How can a small helical protein cover a surface where greasy side chains lie among polar groups and charges of both signs? That is the problem posed by this site on NADH-cytochrome b5 reductase 1, approached here with a 64-residue minibinder.

The target's sequence is: MVKEIGMIAGGTGITPMLQIVRAIVRNPNDKTKVTLLFGNMTEGDILLREELDQLAEKHPQQFKVYHVLNYPPKEWTQGTGYINKDILEQWLPKPSCDTQILICGPPLMLKAITAATVELGYEKPRSVSKLTDQVFKF

The binder starts as: MDELERDFVEIILDLARQYEERRRRRGPGSSSAEYLERAAVELLRAARAQERAYRFLLYRRRRQ

Structure prediction before any mutation:
């Protein structure tokens, strides 16, 4: 079982991510660390934000969330633009046999993130992902 | 209903509520039918993704 999970979500692609994070943090025997990159257009578009931010606050050593907005409000301190190769390299766990990447979001985001993960050295995902794939596309 | 199944249902219902709140925020100038169609497509996509997440979690449970 992997030690670290990196998640990339856009829009409603957040729902499988929240489901998995909750299951991980609620199980005291599961020490997997999770980092979530969540891309949205505006701050008001962030679905399930309170749920995600509260989980990260309650489990700061196990779960981190980083919001990336195309059109952030004034005084925004997190990511700006699209989730790109630089953000992935900075935030995702490094490629290794102990790392899994989960991606769920709009088709253009899925295509761009998949290409970036290959460039960064993660395993190339299948067209239809299997549960054991290092890069799993929902 | 076990915790994983309850969580599945809870999350999709919470998502549906947040979509309804966003529809109300758009006001009278928005096309309700077009918005509802788009919301329905997104909710179905989310439910399919959650079903795969549920299977992912069952797989992990066997490895723990």
């Amino acid at each position: 079982m992997v030690k670290e999970i990196g998640m990339i979500a856009g829009g409603t692609g957040i729902t499988p991510m929240l489901q998995i994070v909750r299951a991980i943090v609620r199980n005291p025997n599961d020490k997997t660390k999770v980092t979530l990159l969540f891309g949205n257009m505006t701050e008001g578009d962030i679905l399930l934000r309170e749920e995600l931010d509260q989980l990260a606050e309650k489990h700061p050593q196990q779960f981190k969330v980083y919001h990336v907005l195309n059109y952030p409000p004034k005084e925004w301190t997190q990511g700006t633009g699209y989730i790109n190769k630089d953000i992935l390299e900075q935030w995702l766990p490094k490629p290794s046999c102990d790392t899994q990447i989960l991606i769920c979001g709009p088709p253009l985001m899925l295509k761009a993130i998949t290409a970036a993960t290959v460039e960064l050295g993660y395993e190339k995902p299948r067209s239809v992902s299997k549960l054991t794939d290092q890069v799993f596309k929902f | 209903m076990d915790e994983l199944e309850r969580d599945f249902v809870e999350i999709i219902l919470d998502l549906a509520r947040q979509y309804e709140e966003r529809r109300r925020r758009r006001g009278p100038g928005s096309s309700s039918a077009e918005y509802l169609e788009r919301a329905a497509v997104e909710l179905l996509r989310a439910a399919r993704a959650q079903e795969r997440a549920y299977r992912f979690l069952l797989y992990r449970r066997r490895r723990q």

All the structures and effects on binding described here are computed, and none has been measured. Each variant adds one mutation to the incumbent, the best design so far, and is compared with it.

What happens with R22N, in the binder's first helix? The binder's Arg22 hydrogen-bonds to the backbone of the target's Gly44 and Asp45, lies against Asp45 and Leu47, and forms a salt bridge with Asp45. The mutation is predicted to be neutral, so the starting design stays. The shorter asparagine finds no lasting partner, which suggests that the arginine's contacts bring little net benefit.

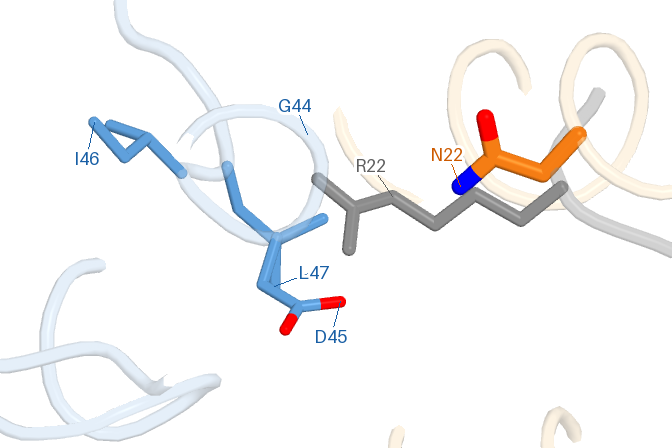
R22N beside the target's Gly44, Asp45 and Leu47, with the old side chain in gray, the new one in orange and target residues in blue. Each close-up shows one of several predicted models, with close polar atoms joined by dashes; only those that persist from model to model count as bonds in the text.

What does Y54S do in the second helix? The binder's Tyr54 only grazes the target's Gln19. By the model, the variant is about as likely to bind as the incumbent, and it is set aside. Serine gains a hydrogen bond to Gln19, but that may merely replace bonds both groups would make with water.

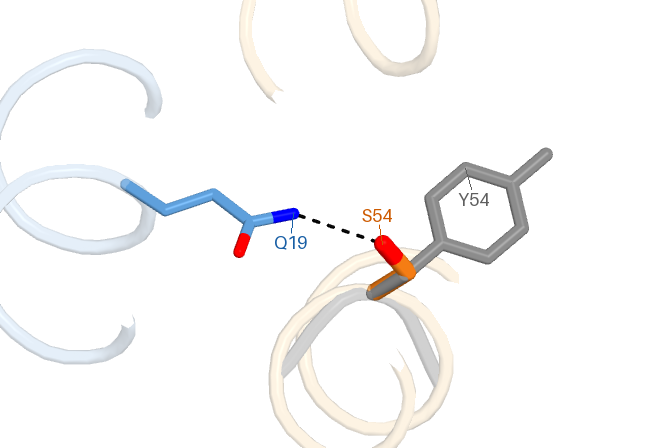
Y54S, shown with the target's Gln19.

How does F56L fare? Phe56, in the binder's second helix, rests against the target's Ile20, Gln100, Leu102 and Leu131. This mutation is predicted to be beneficial, and the variant becomes the incumbent. Leucine keeps only the contacts with Leu102 and Leu131. Elsewhere, the binder's Gln50 gains packing and a backbone hydrogen bond with the target's Gln19, while the binder's Arg22 loses its salt bridge. A side chain smaller than the aromatic ring may let the helix settle more comfortably.

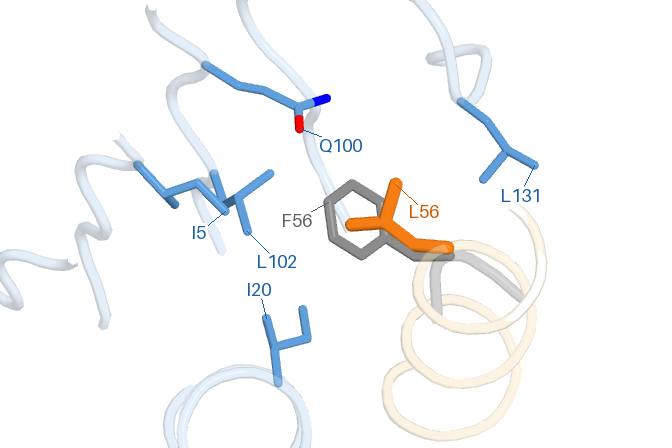
F56L among the target's Ile20, Gln100, Leu102 and Leu131.

What about Q50L, in the same helix? The binder's Gln50 lies against the target's Thr15 and Gln19 and hydrogen-bonds to the latter. The model makes this variant less likely to bind, so glutamine stays. Leucine touches both residues, but the hydrogen bonds from this position vanish. A new backbone hydrogen bond between the binder's Leu4 and the target's Gln19 apparently cannot make up for losing a polar partner here.

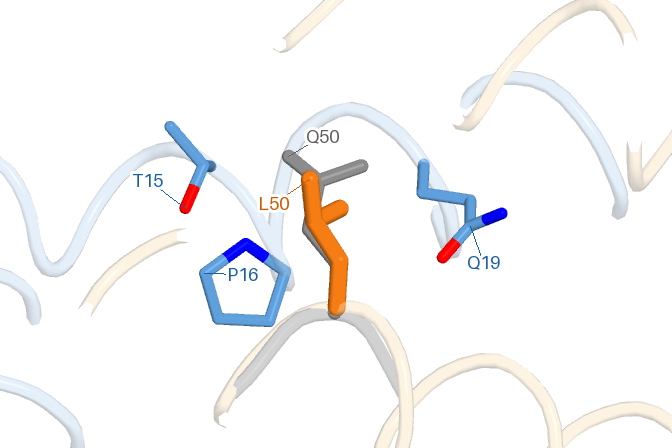
Q50L next to the target's Thr15, Pro16 and Gln19.

How does the first helix respond to D14L? The binder's Asp14 touches the target's Leu48 and sits near the similarly charged Glu51. The change is predicted to be beneficial and joins F56L in the incumbent. Leu14 now leans on Glu51. The binder's Gln50 also gains contact with the target's Pro16, while the binder's Tyr19 leaves the target's Thr12. Relief of repulsion between the acidic side chains is a likely reason for the gain.

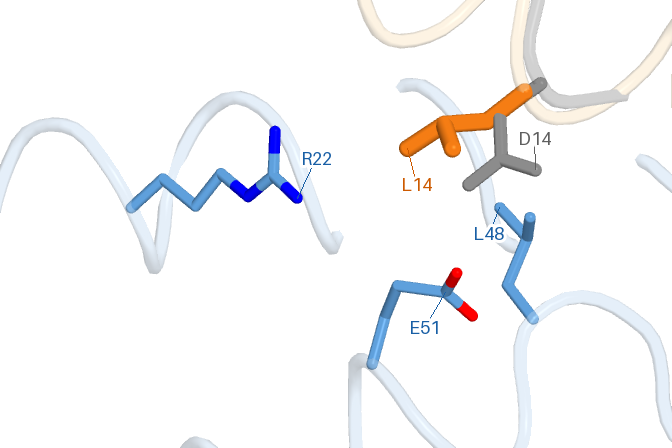
D14L with the target's Arg22, Leu48 and Glu51.

What comes of adding a hydroxyl through A49S? Ala49, in the binder's second helix, sits against the target's Pro16 and Phe138. The predicted effect is neutral, and alanine is retained. Serine keeps both contacts, presumably because it is small enough for the same space.

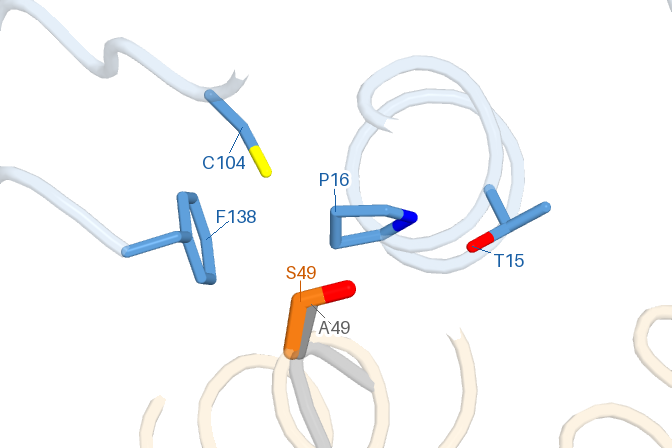
A49S near the target's Pro16 and Phe138.

And what follows from I11T? In the first helix, the binder's Ile11 nestles against the target's Thr15, Leu18 and Gln19. The mutation is predicted to be strongly deleterious and is dropped. Threonine keeps only Thr15 of those partners and hydrogen-bonds to the target's Arg22, which loses its salt bridge to the binder's Asp7. The loss of nonpolar packing probably outweighs the new bond, and the broken ion pair may add to the cost.

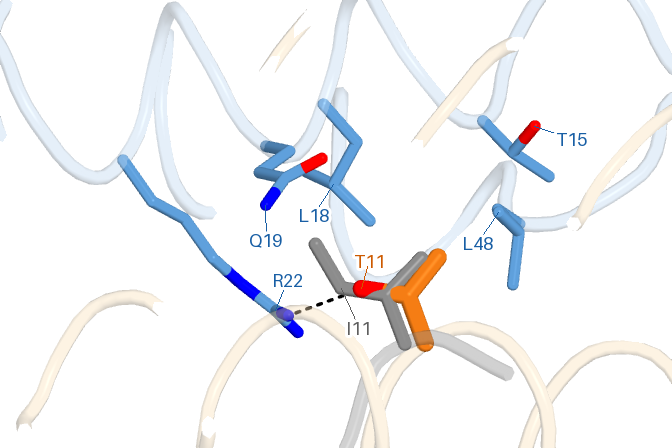
I11T amid the target's Thr15, Leu18, Gln19 and Arg22.

What if R22A trims the binder's Arg22 to a methyl group? In the incumbent, this arginine holds just a hydrogen bond to the backbone of the target's Gly44. The modelled likelihood of binding hardly moves, and the incumbent stands. Alanine makes no persistent contact, so, as with asparagine, the arginine's reach appears dispensable.

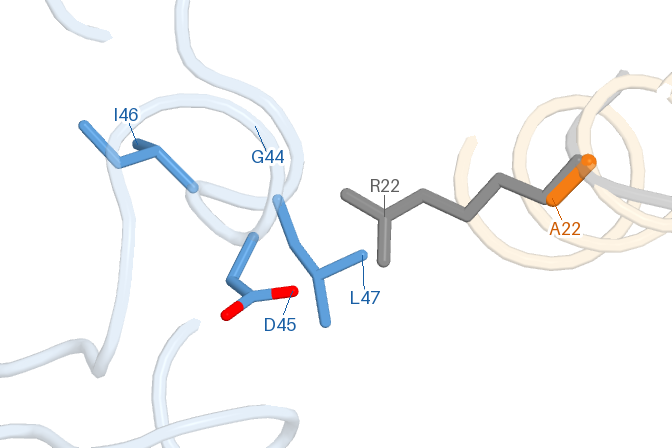
R22A opposite the target's Gly44, Asp45 and Leu47.

What is the effect of R63Q, at the end of the second helix? The binder's Arg63 only brushes the target's Met1. This exchange is predicted to be neutral and is not kept. Glutamine settles against Met1, but a contact so near the ends of both chains probably adds little.

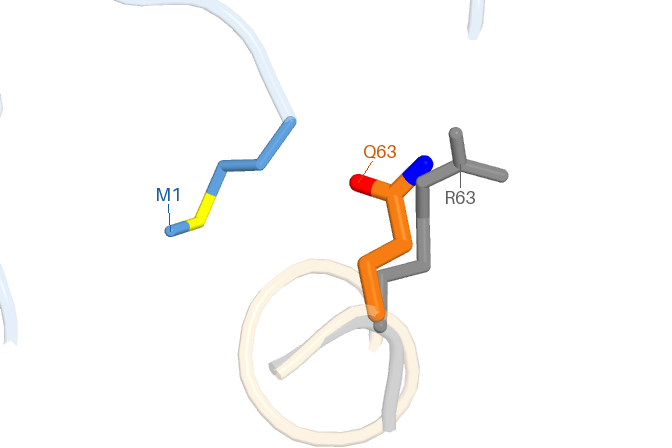
R63Q alongside the target's Met1.

How does I11V compare with the incumbent? It shortens the binder's Ile11, which meets the target's Thr15, Leu18 and Gln19. The model finds the two designs about equally likely to bind, and isoleucine remains. Valine preserves those contacts and also touches the target's Arg22. The binder's Gln50 loses a hydrogen bond to the target's Thr15 and its contact with Pro16, as it does in I11T. Since valine and threonine are nearly the same shape, their contrast points to polarity as threonine's problem.

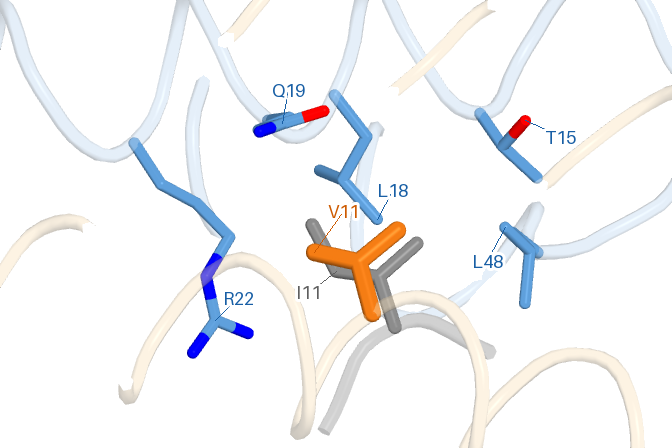
I11V with the target's Thr15, Leu18, Gln19 and Arg22 around it.

What does reversing a charge with R55E do? Arg55, in the binder's second helix, makes only glancing contact with the target's Leu131. The prediction is neutral, leaving the incumbent in place. Glutamate lies against Leu131, and with no charged partner evident for either residue, the sign seems unimportant here.

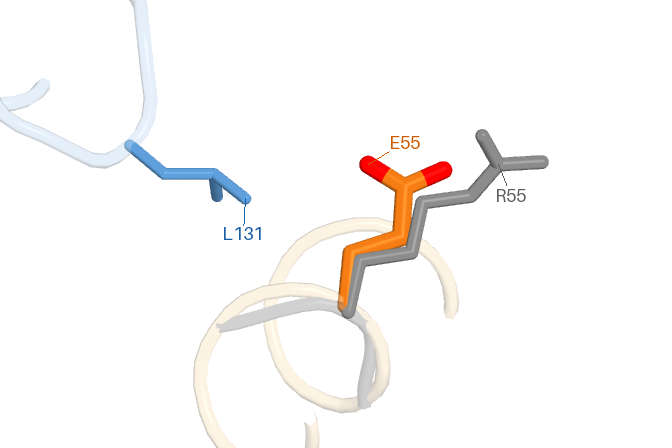
R55E beside the target's Leu131.

Where does L14R lead? The binder's Leu14 rests on the target's Glu51. Arginine here is predicted to be deleterious, so leucine is carried forward. Arg14 keeps the contact and adds a salt bridge to Glu51, but it also comes close to the target's positive Arg22. Taken with the original aspartate, this suggests that either charge meets a repelling neighbor, which uncharged leucine avoids.

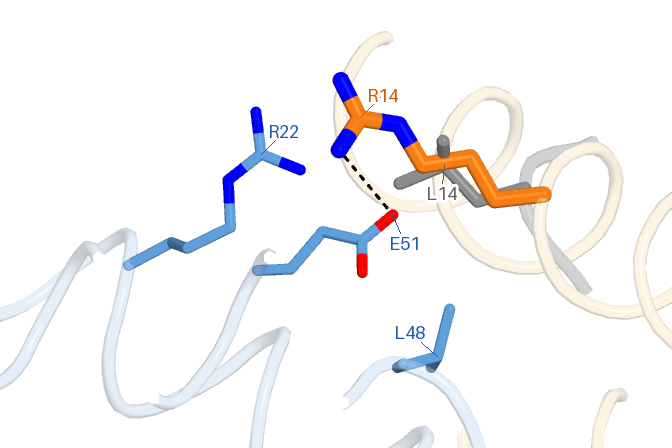
L14R shown with the target's Arg22, Leu48 and Glu51.

How does A46L affect the second helix? The binder's Ala46 lies against the target's Thr15. By the model, this variant is far less likely to bind, and it is discarded. Leucine touches the target's Thr12 instead. Thr15 also loses its contact with the binder's Leu15 and its hydrogen bond to the binder's Gln50, which parts from the target's Pro16 as well. The larger side chain probably cannot fit where the methyl sits and disturbs both helices around Thr15.

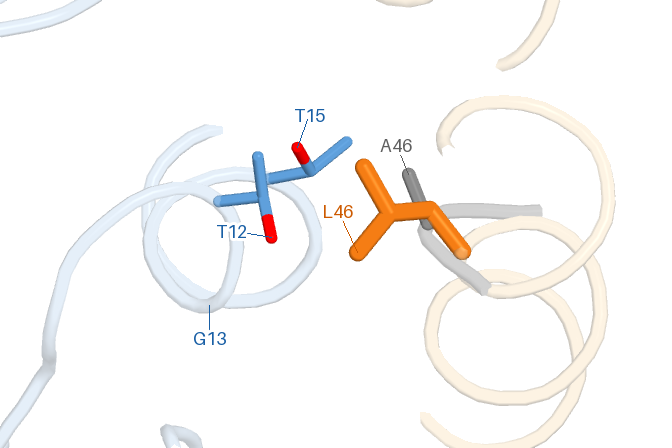
A46L by the target's Thr12, Gly13 and Thr15.

What results when E42D shortens an acidic side chain? Glu42, in the binder's second helix, touches the target's Thr12 and hydrogen-bonds to it. The mutation comes out as neutral in the prediction and is not adopted. Aspartate keeps the contact without the hydrogen bond, implying that this bond contributes little.

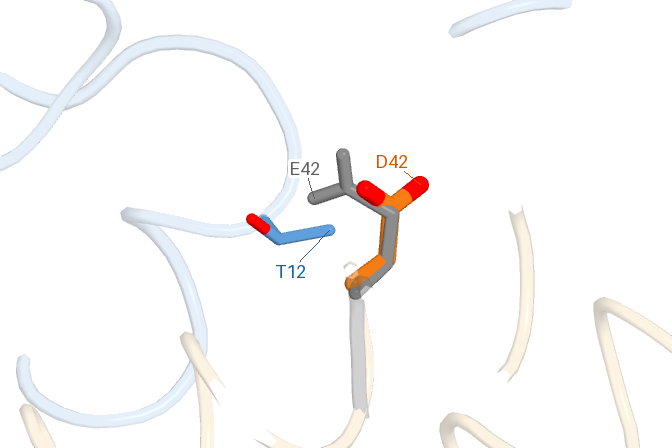
E42D next to the target's Thr12.

What does moving a branch with L56I change? The binder's Leu56 contacts the target's Leu102 and Leu131. Predicted binding is essentially unchanged, and leucine stays. Isoleucine turns to different target residues, Ile20, Phe136 and Phe138, so this nonpolar patch seems to accept a medium-sized aliphatic side chain in more than one way.

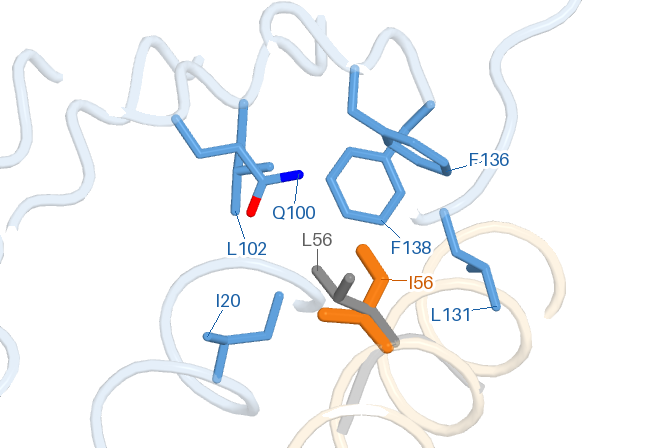
L56I among the target's Ile20, Leu102, Leu131, Phe136 and Phe138.

What happens when A53F introduces a ring? Ala53, in the binder's second helix, is tucked against the target's Pro16, Ile20 and Phe138. The predicted effect is strongly deleterious, and the incumbent holds. Phenylalanine touches the target's Gln19 and Ile20 but gives up Pro16 and Phe138. The binder's Leu15 shifts from the target's Thr15 to Leu48, and the binder's Gln50 loses its hydrogen bond to Thr15 and its backbone bond with Gln19. The ring likely wedges the helix out of position, a cost that a restored salt bridge from the binder's Arg22 to the target's Asp45 does not seem to offset.

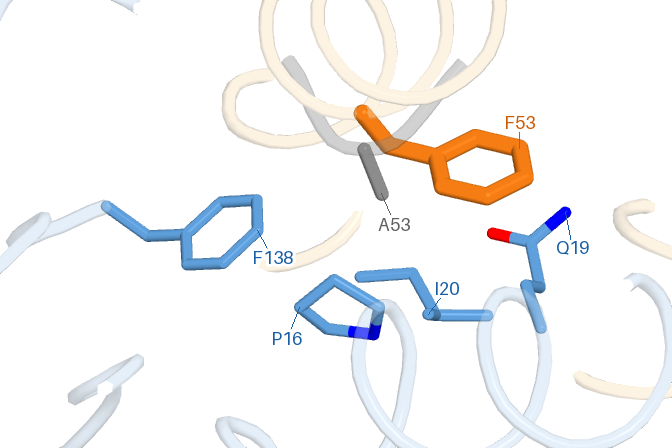
A53F against the target's Pro16, Gln19, Ile20 and Phe138.

Which design is best overall? It is the one carrying F56L and D14L, which has a confidently predicted interface and is more likely to bind than the starting design, by the model.

Its sequence is: MDELERDFVEIILLLARQYEERRRRRGPGSSSAEYLERAAVELLRAARAQERAYRLLLYRRRRQ

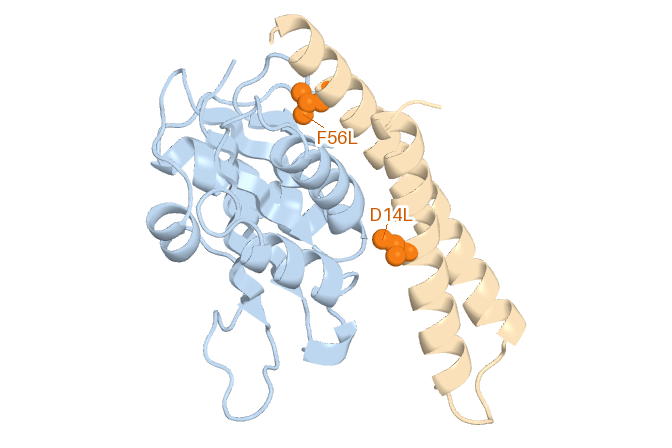
The whole final complex, with the target in pale blue, the binder in pale orange and the side chains changed by D14L and F56L as orange spheres.

So what does this target want from a binder? The predictions favor a close fit around the target's Thr15, Pro16, Gln19 and Ile20. On the binder, that means nonpolar isoleucine or valine at position 11, a hydrogen-bonding glutamine at 50, and small residues along the second helix: alanine at 46 and 53, and alanine or serine at 49. They also favor leucine or isoleucine over phenylalanine at 56, and uncharged leucine at 14, near the target's opposing charges.

The binder's Asp7, Glu10, Arg52 and Arg60 supply salt bridges or hydrogen bonds in the model, though no variant tests them, while its positions 22, 42, 54, 55 and 63 tolerate the mutations tried. The predictions argue most strongly against bulk at 46 or 53 and a polar side chain at 11, and also against a charge at 14 or a nonpolar replacement at 50.